# Fitting an antibody to a charged face of a Lysobacter DUF4279 protein

How does an antibody grip a surface that water already serves so well? Our site, on a DUF4279 domain-containing protein from Lysobacter, mixes aspartates, glutamates and arginines with a few nonpolar side chains. Covering a charge means stripping away some of its water, and the binder has to offer something in return. Every structure and effect we discuss is a prediction, and none rests on a binding measurement.

Here is the target: MHQGEVYFRIWGDGFDPDLVTERTGLLPTRVARRGHPTPRHSAWVLSSGKIEGELIDVYALSNGLVAQLAEHTGTLRALIQEHDLSAVLQVVLRFSKDPAISMPAVGFESFTVAFLAGIGASIDVDTYQAG

And here is the starting antibody Fv: VH: EVQLQQSGPELVKPGASVKMSCKASGYDFIRHFMHWVKQKPGQGLEWIGYILAFDDYAKYNEKFKGKATLTSDKSSSTAYMELSSLASEDSAVYYCARFSLYHGEAYWGQGTLVTVSA VL: NIMMTQSPSSLAVSAGEKVTMSCKSSQSLLEKLLGKNSLAWYQQKPGQSPKLLIYWASTRESGVPDRFTGSGSGTDFTLTISSVQAEDLAVYYCHQYYTSHTFGGGTKLEIK

Predicted structure:
């Protein structure tokens, strides 16, 4: 079985993640708040959740996140720029060693790419072999 | 329709504590910050802090750290504020409020009168 | 913290007169990329809770009469009532929500 997760993450030093929740009205999946000594950064994360299966549909997972986020493009762009934040659409895949299971396709719709570019976010894809 | 229903007036002695409630209805309680605001008789408004029921995280105005404690109960959609070590300067009306001003909304409870009397 | 100063502290006018009150912040409230100022105005009638009149400095809340106008930007903001009605007897507060929350000291409006 493959494992997969797609999440959107905003983070920064001294950043108050409650600003994202308040200004967008979106609840995060998780929040990290800067501590002393750890964690060093605060973060706001909206996740697809972890999926197990023979098929991991990265398009569907990323489309689902972007559908929630895109109506808030202006607000997200303002937050990221005004607070000097970083943003990423993160894909995490753990591949099955079973040769009978096809590898998942990894790709993004033009709408997703346009949204991420509009807020100055990057895409990052981490791949691992299970086991 | 959004409504914030606060608990009734309190008459308390100096040095005691009081816990008041704010019951929310008409919206998803866990999605929105609940703010608390103090108003002394004939005086202006002073922001105390907020709590988000989603993660029970509370943020306080420095002036009220150690004085106010904010909690919430998701199952009853109720926010609470406890005031400790009451003194005469704590006599005021205390409001709960939902500020969603990025979306053009602000809702206030009817206020809870706290009177600290020897 | 952002300090908020309202003036005058009180004023009295006759019904039908124009009223202007001021709110000043110690820092700019302008969200540069949004082009909006994070400032609200509230009306608090005697014995009542505050009621939102204006947000984003100049946007009227639904149901608020046209005689209420918010204006200004940056650090200087104004609430204007073009023709005061008897029902406008209240204290008016400004509220910044740019970072944290701060209210002005209020302007009490009385009708002669």
């Amino acid at each position: 079985m493959h494992q997969g997760e797609v999440y959107f993450r905003i983070w920064g030093d001294g950043f108050d993640p409650d600003l994202v929740t308040e200004r967008t009205g979106l609840l995060p999946t998780r929040v990290a708040r800067r501590g002393h000594p750890t964690p060093r950064h605060s973060a706001w994360v909206l996740s697809s959740g972890k999926i197990e299966g023979e098929l991991i549909d990265v398009y569907a997972l990323s489309n689902g996140l972007v559908a929630q986020l895109a109506e808030h493009t202006g607000t997200l762009r303002a937050l990221i720029q005004e607070h000097d934040l970083s943003a990423v659409l993160q894909v995490v895949l753990r591949f099955s060693k079973d040769p009978a299971i096809s590898m998942p396709a990894v790709g993004f719709e033009s709408f997703t790419v346009a949204f991420l570019a509009g807020i100055g976010a990057s895409i990052d894809v981490d791949t691992y072999q299970a086991g | 329709e959004v409504q914030l229903q606060q608990s009734g007036p309190e008459l308390v002695k100096p040095g005691a504590s009081v816990k008041m409630s704010c019951k929310a209805s008409g919206y998803d309680f866990i999605r929105h910050f609940m703010h608390w605001v103090k108003q002394k008789p004939g005086q202006g408004l002073e922001w105390i802090g907020y709590i988000l029921a989603f993660d029970d995280y509370a943020k306080y105005n420095e002036k009220f750290k150690g004085k106010a404690t904010l909690t919430s109960d998701k199952s009853s959609s109720t926010a609470y504020m406890e005031l400790s070590s009451l003194a005469s300067e704590d006599s005021a009306v205390y409001y709960c409020a939902r500020f969603s001003l990025y979306h053009g909304e602000a809702y206030w409870g009817q206020g809870t009168l706290v009177t600290v009397s020897a | 913290n952002i300090m908020m100063t309202q003036s005058p502290s009180s004023l009295a006018v006759s019904a039908g007169e124009k009223v202007t009150m001021s709110c000043k912040s110690s820092q700019s409230l302008l969200e540069k990329l949004l082009g909006k100022n994070s400032l609200a105005w509230y009306q608090q009638k005697p014995g009542q809770s505050p009621k939102l009149l204006i947000y984003w400095a100049s946007t009227r809340e639904s149901g608020v009469p046209d005689r209420f106008t918010g204006s200004g930007s940056g650090t200087d903001f104004t609430l204007t009532i073009s023709s005061v009605q008897a029902e406008d007897l209240a204290v008016y507060y400004c509220h910044q929500y740019y970072t944290s929350h701060t209210f002005g000291g209020g302007t009490k409006l009385e009708i002669k």

Numbering runs sequentially along each chain. Antibody residues carry the label VH or VL, and numbered residues without it belong to the target. Each round modifies the best design so far, which we call the reference, and is judged against it.

## The VL loops and the target's helices

Round 1 makes the substitution VL p.Tyr98Arg in CDR-L3, and it outperforms the starting design in silico. The tyrosine hydrogen-bonds to Arg23 through its backbone, so the arginine can keep that bond while adding a salt bridge to Glu82. Elsewhere, VH Arg31 loses a hydrogen bond to the Gly25 backbone, but the new charge pair seems to outweigh that loss. This variant becomes the reference.

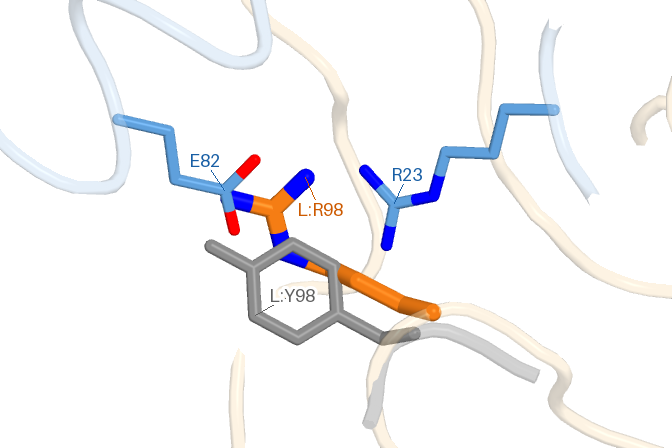
VL p.Tyr98Arg is shown with Arg23 and Glu82, the old side chain in gray, the new one in orange and target residues in blue. These views use one predicted model apiece and draw its polar contacts as dashes; the description keeps to bonds found in a majority of the models.

## The rings of the VH loops

In round 2 we try VH p.Tyr50Glu in CDR-H2, which is predicted to diminish binding sharply. The tyrosine lies against Asp18 and hydrogen-bonds to it. The variant cannot be placed reliably on the target, so we can only infer the cause: a ring and a hydrogen-bond donor give way to a negative charge beside another carboxylate.

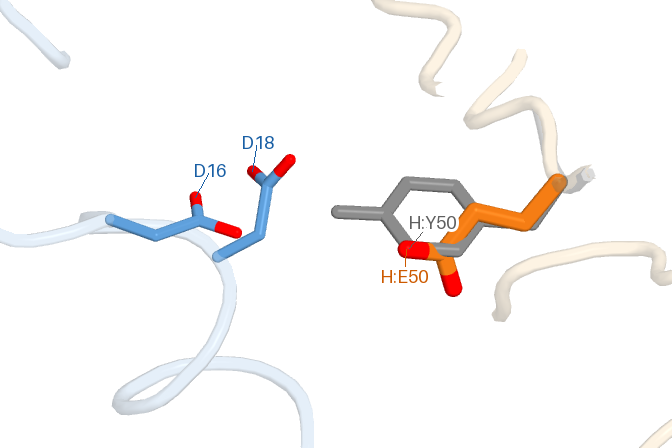
VH p.Tyr50Glu, laid onto the reference pose, appears with Asp16 and Asp18.

Round 3 takes us to CDR-H3 with VH p.Tyr102Asn, and this underperforms badly in silico. Tyrosine both rests against Arg23 and hydrogen-bonds to it; with asparagine, no dependable binding pose emerges. An amide can make hydrogen bonds too, but it probably lacks the reach and the broad face that suit an arginine.

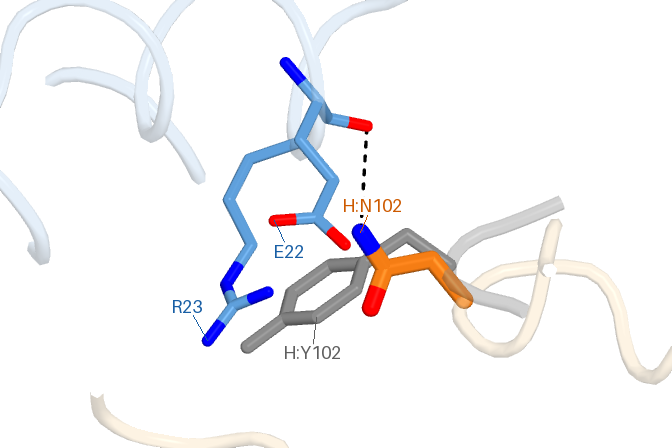
Here we see VH p.Tyr102Asn with Glu22 and Arg23.

Next door, round 4 tests VH p.His103Asn, and predicted binding is essentially unchanged. The histidine only grazes the stretch from Glu22 to Gly25, and the asparagine makes no lasting contact. Apparently there is little to lose here, and we keep the reference.

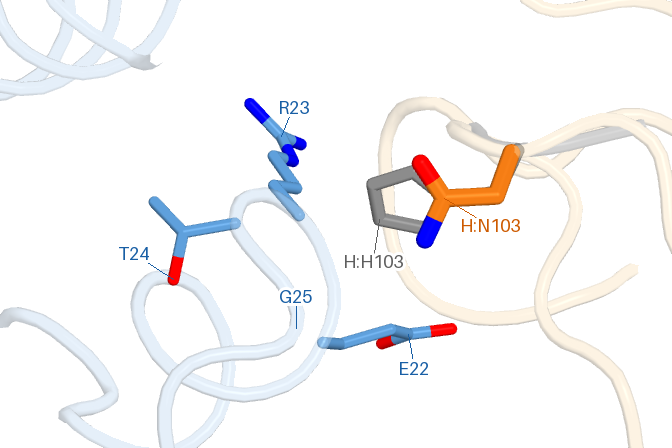
VH p.His103Asn is drawn with Glu22, Arg23, Thr24 and Gly25.

With VH p.Phe54Tyr in CDR-H2, round 5 comes out about level with the reference in silico. Either ring sits against Leu27 and Pro28, and the tyrosine adds a hydrogen bond to the Pro28 backbone. Why no gain? Perhaps that bond merely repays the cost of taking the hydroxyl out of water. The substitution is not carried forward.

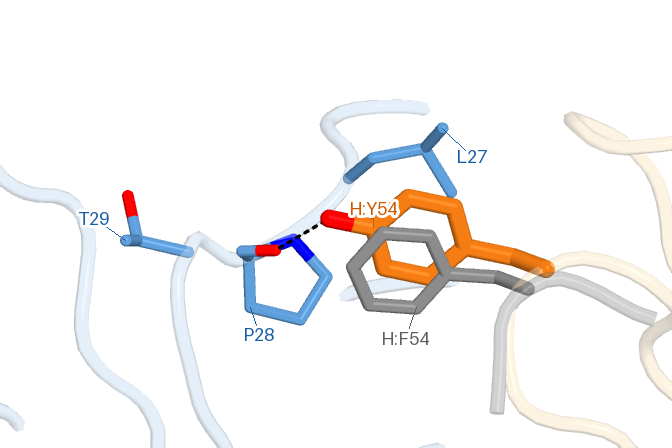
This view shows VH p.Phe54Tyr with Leu27, Pro28 and Thr29.

Round 6 introduces VH p.Phe33Trp in CDR-H1, and the prediction is greatly diminished binding. The phenylalanine nestles against the helical residues Asp18, Thr21 and Glu22. The tryptophan variant has no trustworthy pose, which may mean that this spot cannot accommodate a larger ring.

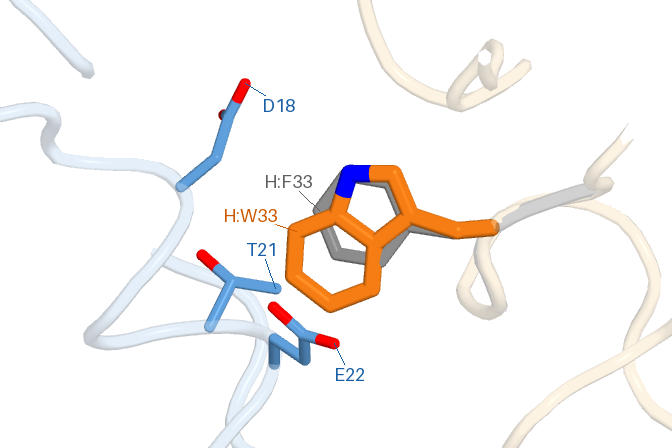
VH p.Phe33Trp is superimposed on the reference pose, with Asp18, Thr21 and Glu22.

## The helix faces and their charged surroundings

Round 7 brings VL p.Leu33Glu in CDR-L1, which is predicted to boost binding. Leucine touches Ala78 and Gln81. Glutamate keeps those contacts, hydrogen-bonds to Gln81 and lies along Arg77, forming a salt bridge with it. Its carbon stem seems to do the leucine's job while its charged tip engages the polar neighbours. The reference now carries both VL Glu33 and VL Arg98.

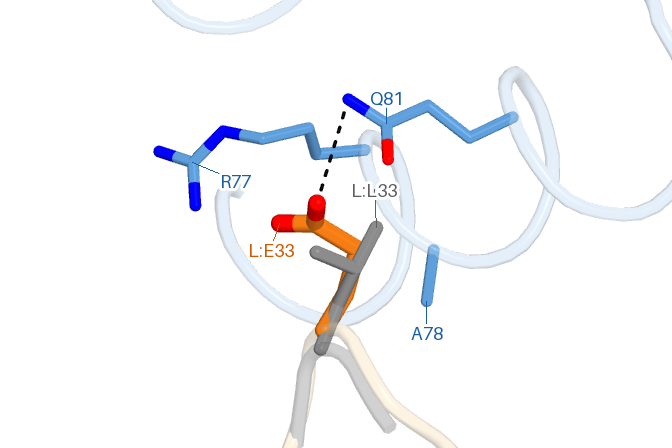
VL p.Leu33Glu appears alongside Arg77, Ala78 and Gln81.

In round 8, VH p.Phe33Gln underperforms the new reference by a wide margin in silico. Where the ring meets Asp18, Thr21 and Glu22, glutamine yields no reliable arrangement of the complex. Those neighbours are polar, but they have carbon atoms too, and a flat ring probably covers these better than a flexible amide does.

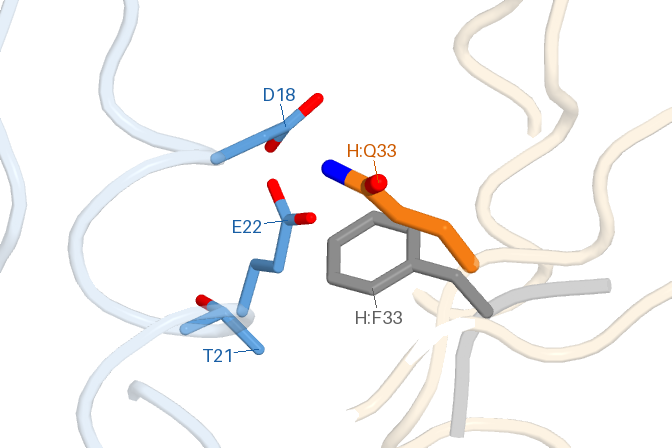
VH p.Phe33Gln is pictured with Asp18, Thr21 and Glu22.

Round 9, VH p.Lys59Asn in CDR-H2, is predicted to diminish binding. Lysine forms a salt bridge with Asp16, which the shorter, neutral asparagine scarcely reaches. The missing charge pair is the likely cost, and the lysine stays.

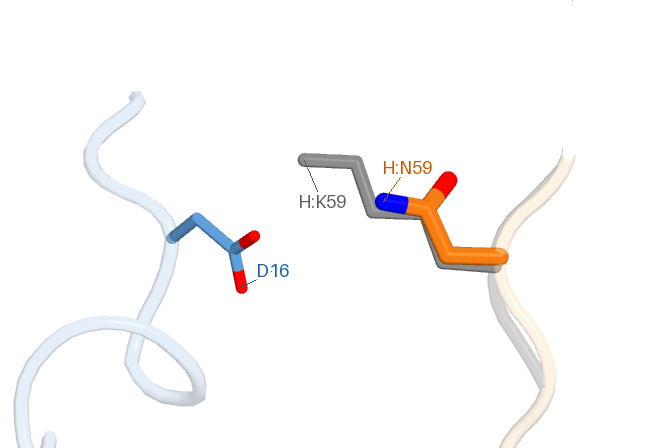
This close-up shows VH p.Lys59Asn and Asp16.

For round 10 we reverse a charge in CDR-L1 with VL p.Glu31Lys, and the variant underperforms severely in silico. The glutamate has mixed company: it forms a salt bridge with Arg23 but also sits near the negative Glu82. With lysine, the complex has no well-defined pose. Presumably, trading attraction to Arg23 for repulsion costs more than any relief near Glu82 returns.

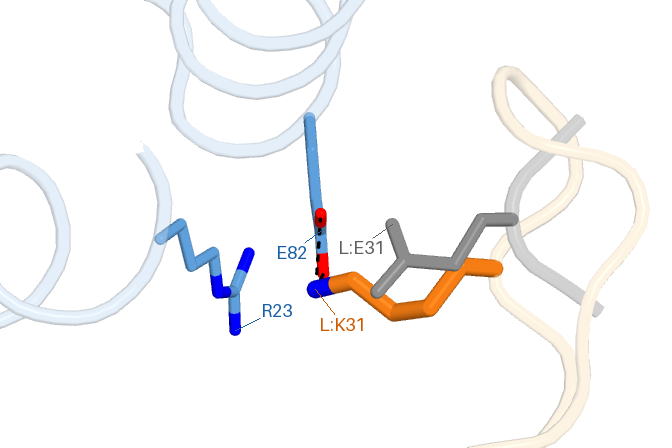
VL p.Glu31Lys is displayed with Arg23 and Glu82.

## Around Asp18, Glu22 and the stretch from Leu27 to Arg33

Round 11 puts VH p.Tyr57Pro into CDR-H2, where it is predicted to diminish binding greatly. Tyrosine leans on Arg33, whereas proline only brushes Arg33 and Asp18. VH Tyr50 also loses its close fit against Asp18, so proline may disturb the local backbone as well as removing an aromatic surface.

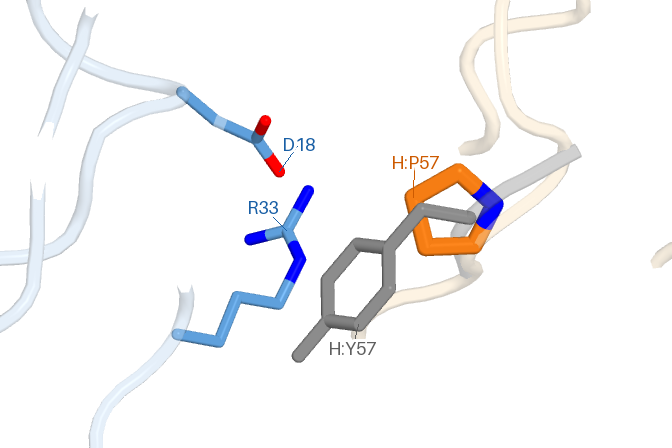
Here VH p.Tyr57Pro is seen with Asp18 and Arg33.

In round 12, VL p.His101Asn in CDR-L3 makes no appreciable difference in silico. The histidine has only a glancing contact with Glu22, and the asparagine has no steady partner. Meanwhile VH Arg31 regains its hydrogen bond to the Gly25 backbone, and VL Glu33 stops resting against Gln81. These shifts may be minor or may cancel; either way, the reference stands.

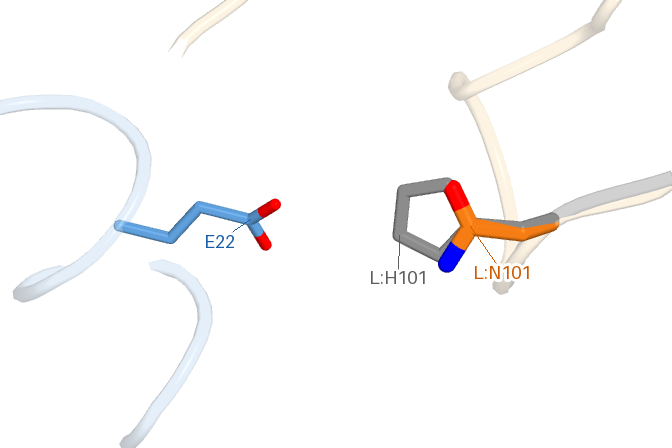
VL p.His101Asn is drawn together with Glu22.

Round 13 pairs two CDR-H2 substitutions, VH p.Phe54Trp/p.Tyr57His, and together they outperform the reference in silico. Tryptophan keeps the phenylalanine's contacts with Leu27 and Pro28 and extends onto the strand residues Thr29 and Val31. Histidine lies against Arg33, as tyrosine does, and adds a hydrogen bond to Asp18. Wider coverage and the new bond could each help, but neither substitution is tested alone, so we cannot divide the credit. Both enter the reference.

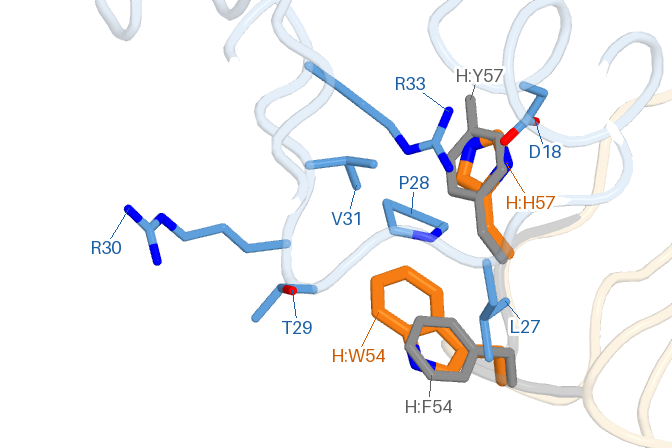
VH p.Phe54Trp/p.Tyr57His is shown with Asp18, the segment from Leu27 to Val31, and Arg33.

Round 14 tries VH p.Phe33Ser, which underperforms heavily in silico. Of the ring's contacts with Asp18, Thr21 and Glu22, serine retains just a faint touch on Glu22. A larger ring, an amide and a small alcohol all fare poorly here, suggesting that both the size and the nonpolar face of phenylalanine matter.

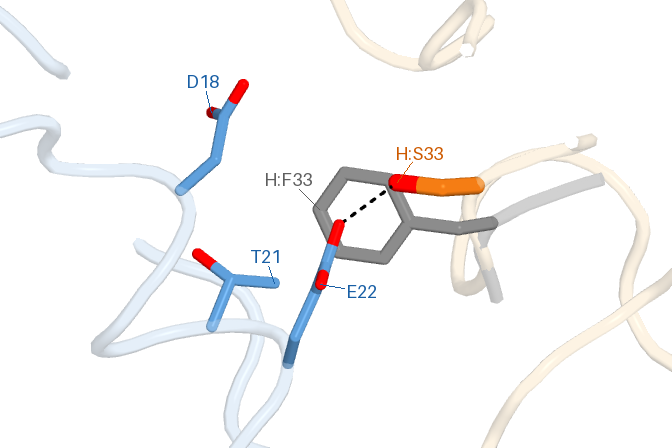
This view presents VH p.Phe33Ser with Asp18, Thr21 and Glu22.

In round 15, VH p.Asp55Ser in CDR-H2 is predicted to diminish binding. Aspartate makes a salt bridge with Arg33, while serine hardly meets it. VH Tyr50 picks up a hydrogen bond to Asp16, but that apparently does not replace the charge pair, so we keep the aspartate.

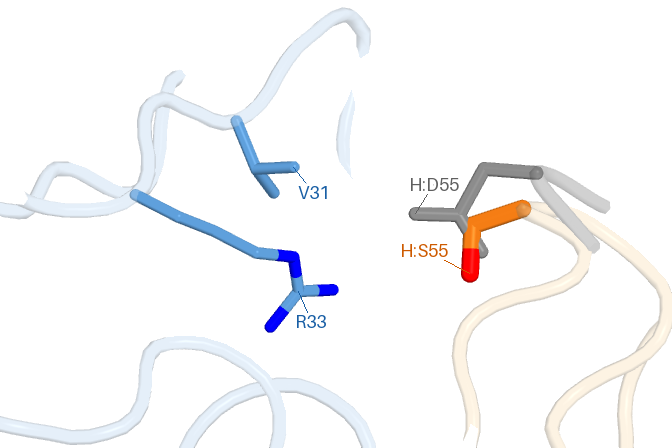
VH p.Asp55Ser appears with Val31 and Arg33.

## The interface as a whole

The best design overall comes from round 13. It carries VH p.Phe54Trp/p.Tyr57His and VL p.Leu33Glu/p.Tyr98Arg, far outperforms the starting design in silico, and has a confidently predicted interface.

Its sequence is: VH: EVQLQQSGPELVKPGASVKMSCKASGYDFIRHFMHWVKQKPGQGLEWIGYILAWDDHAKYNEKFKGKATLTSDKSSSTAYMELSSLASEDSAVYYCARFSLYHGEAYWGQGTLVTVSA VL: NIMMTQSPSSLAVSAGEKVTMSCKSSQSLLEKELGKNSLAWYQQKPGQSPKLLIYWASTRESGVPDRFTGSGSGTDFTLTISSVQAEDLAVYYCHQYRTSHTFGGGTKLEIK

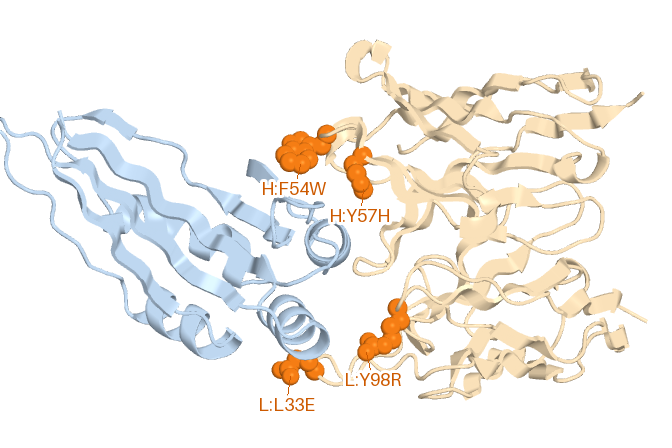
The whole final complex shows the target in pale blue, the antibody in pale orange and the side chains that differ from the start as orange spheres.

So what does this target want? The predictions favor charges matched one site at a time. On the acidic side, VL Glu31 meets Arg23, VL Glu33 meets Arg77 and VH Asp55 meets Arg33. On the basic side, VL Arg98 pairs with Glu82 and VH Lys59 with Asp16.

Among those charges, they favor rings that fit: phenylalanine at VH 33 against the helix, and tyrosines at VH 50 and VH 102 that both cover and hydrogen-bond to Asp18 and Arg23, respectively. VH Trp54 over the loop and strand and VH His57 against Arg33 are supported as a pair. VH His103 and VL His101 tolerate asparagine in earlier references, although in the final model they hydrogen-bond to the Thr24 backbone and to Glu22, respectively.

The predictions argue against neutralizing or reversing a paired charge, putting an acid beside Asp18, placing proline at VH 57, shrinking VH Tyr102 to an amide, or making VH Phe33 bulkier, smaller or more polar. They favor keeping the contacts a position already makes while reaching for a complementary neighbour.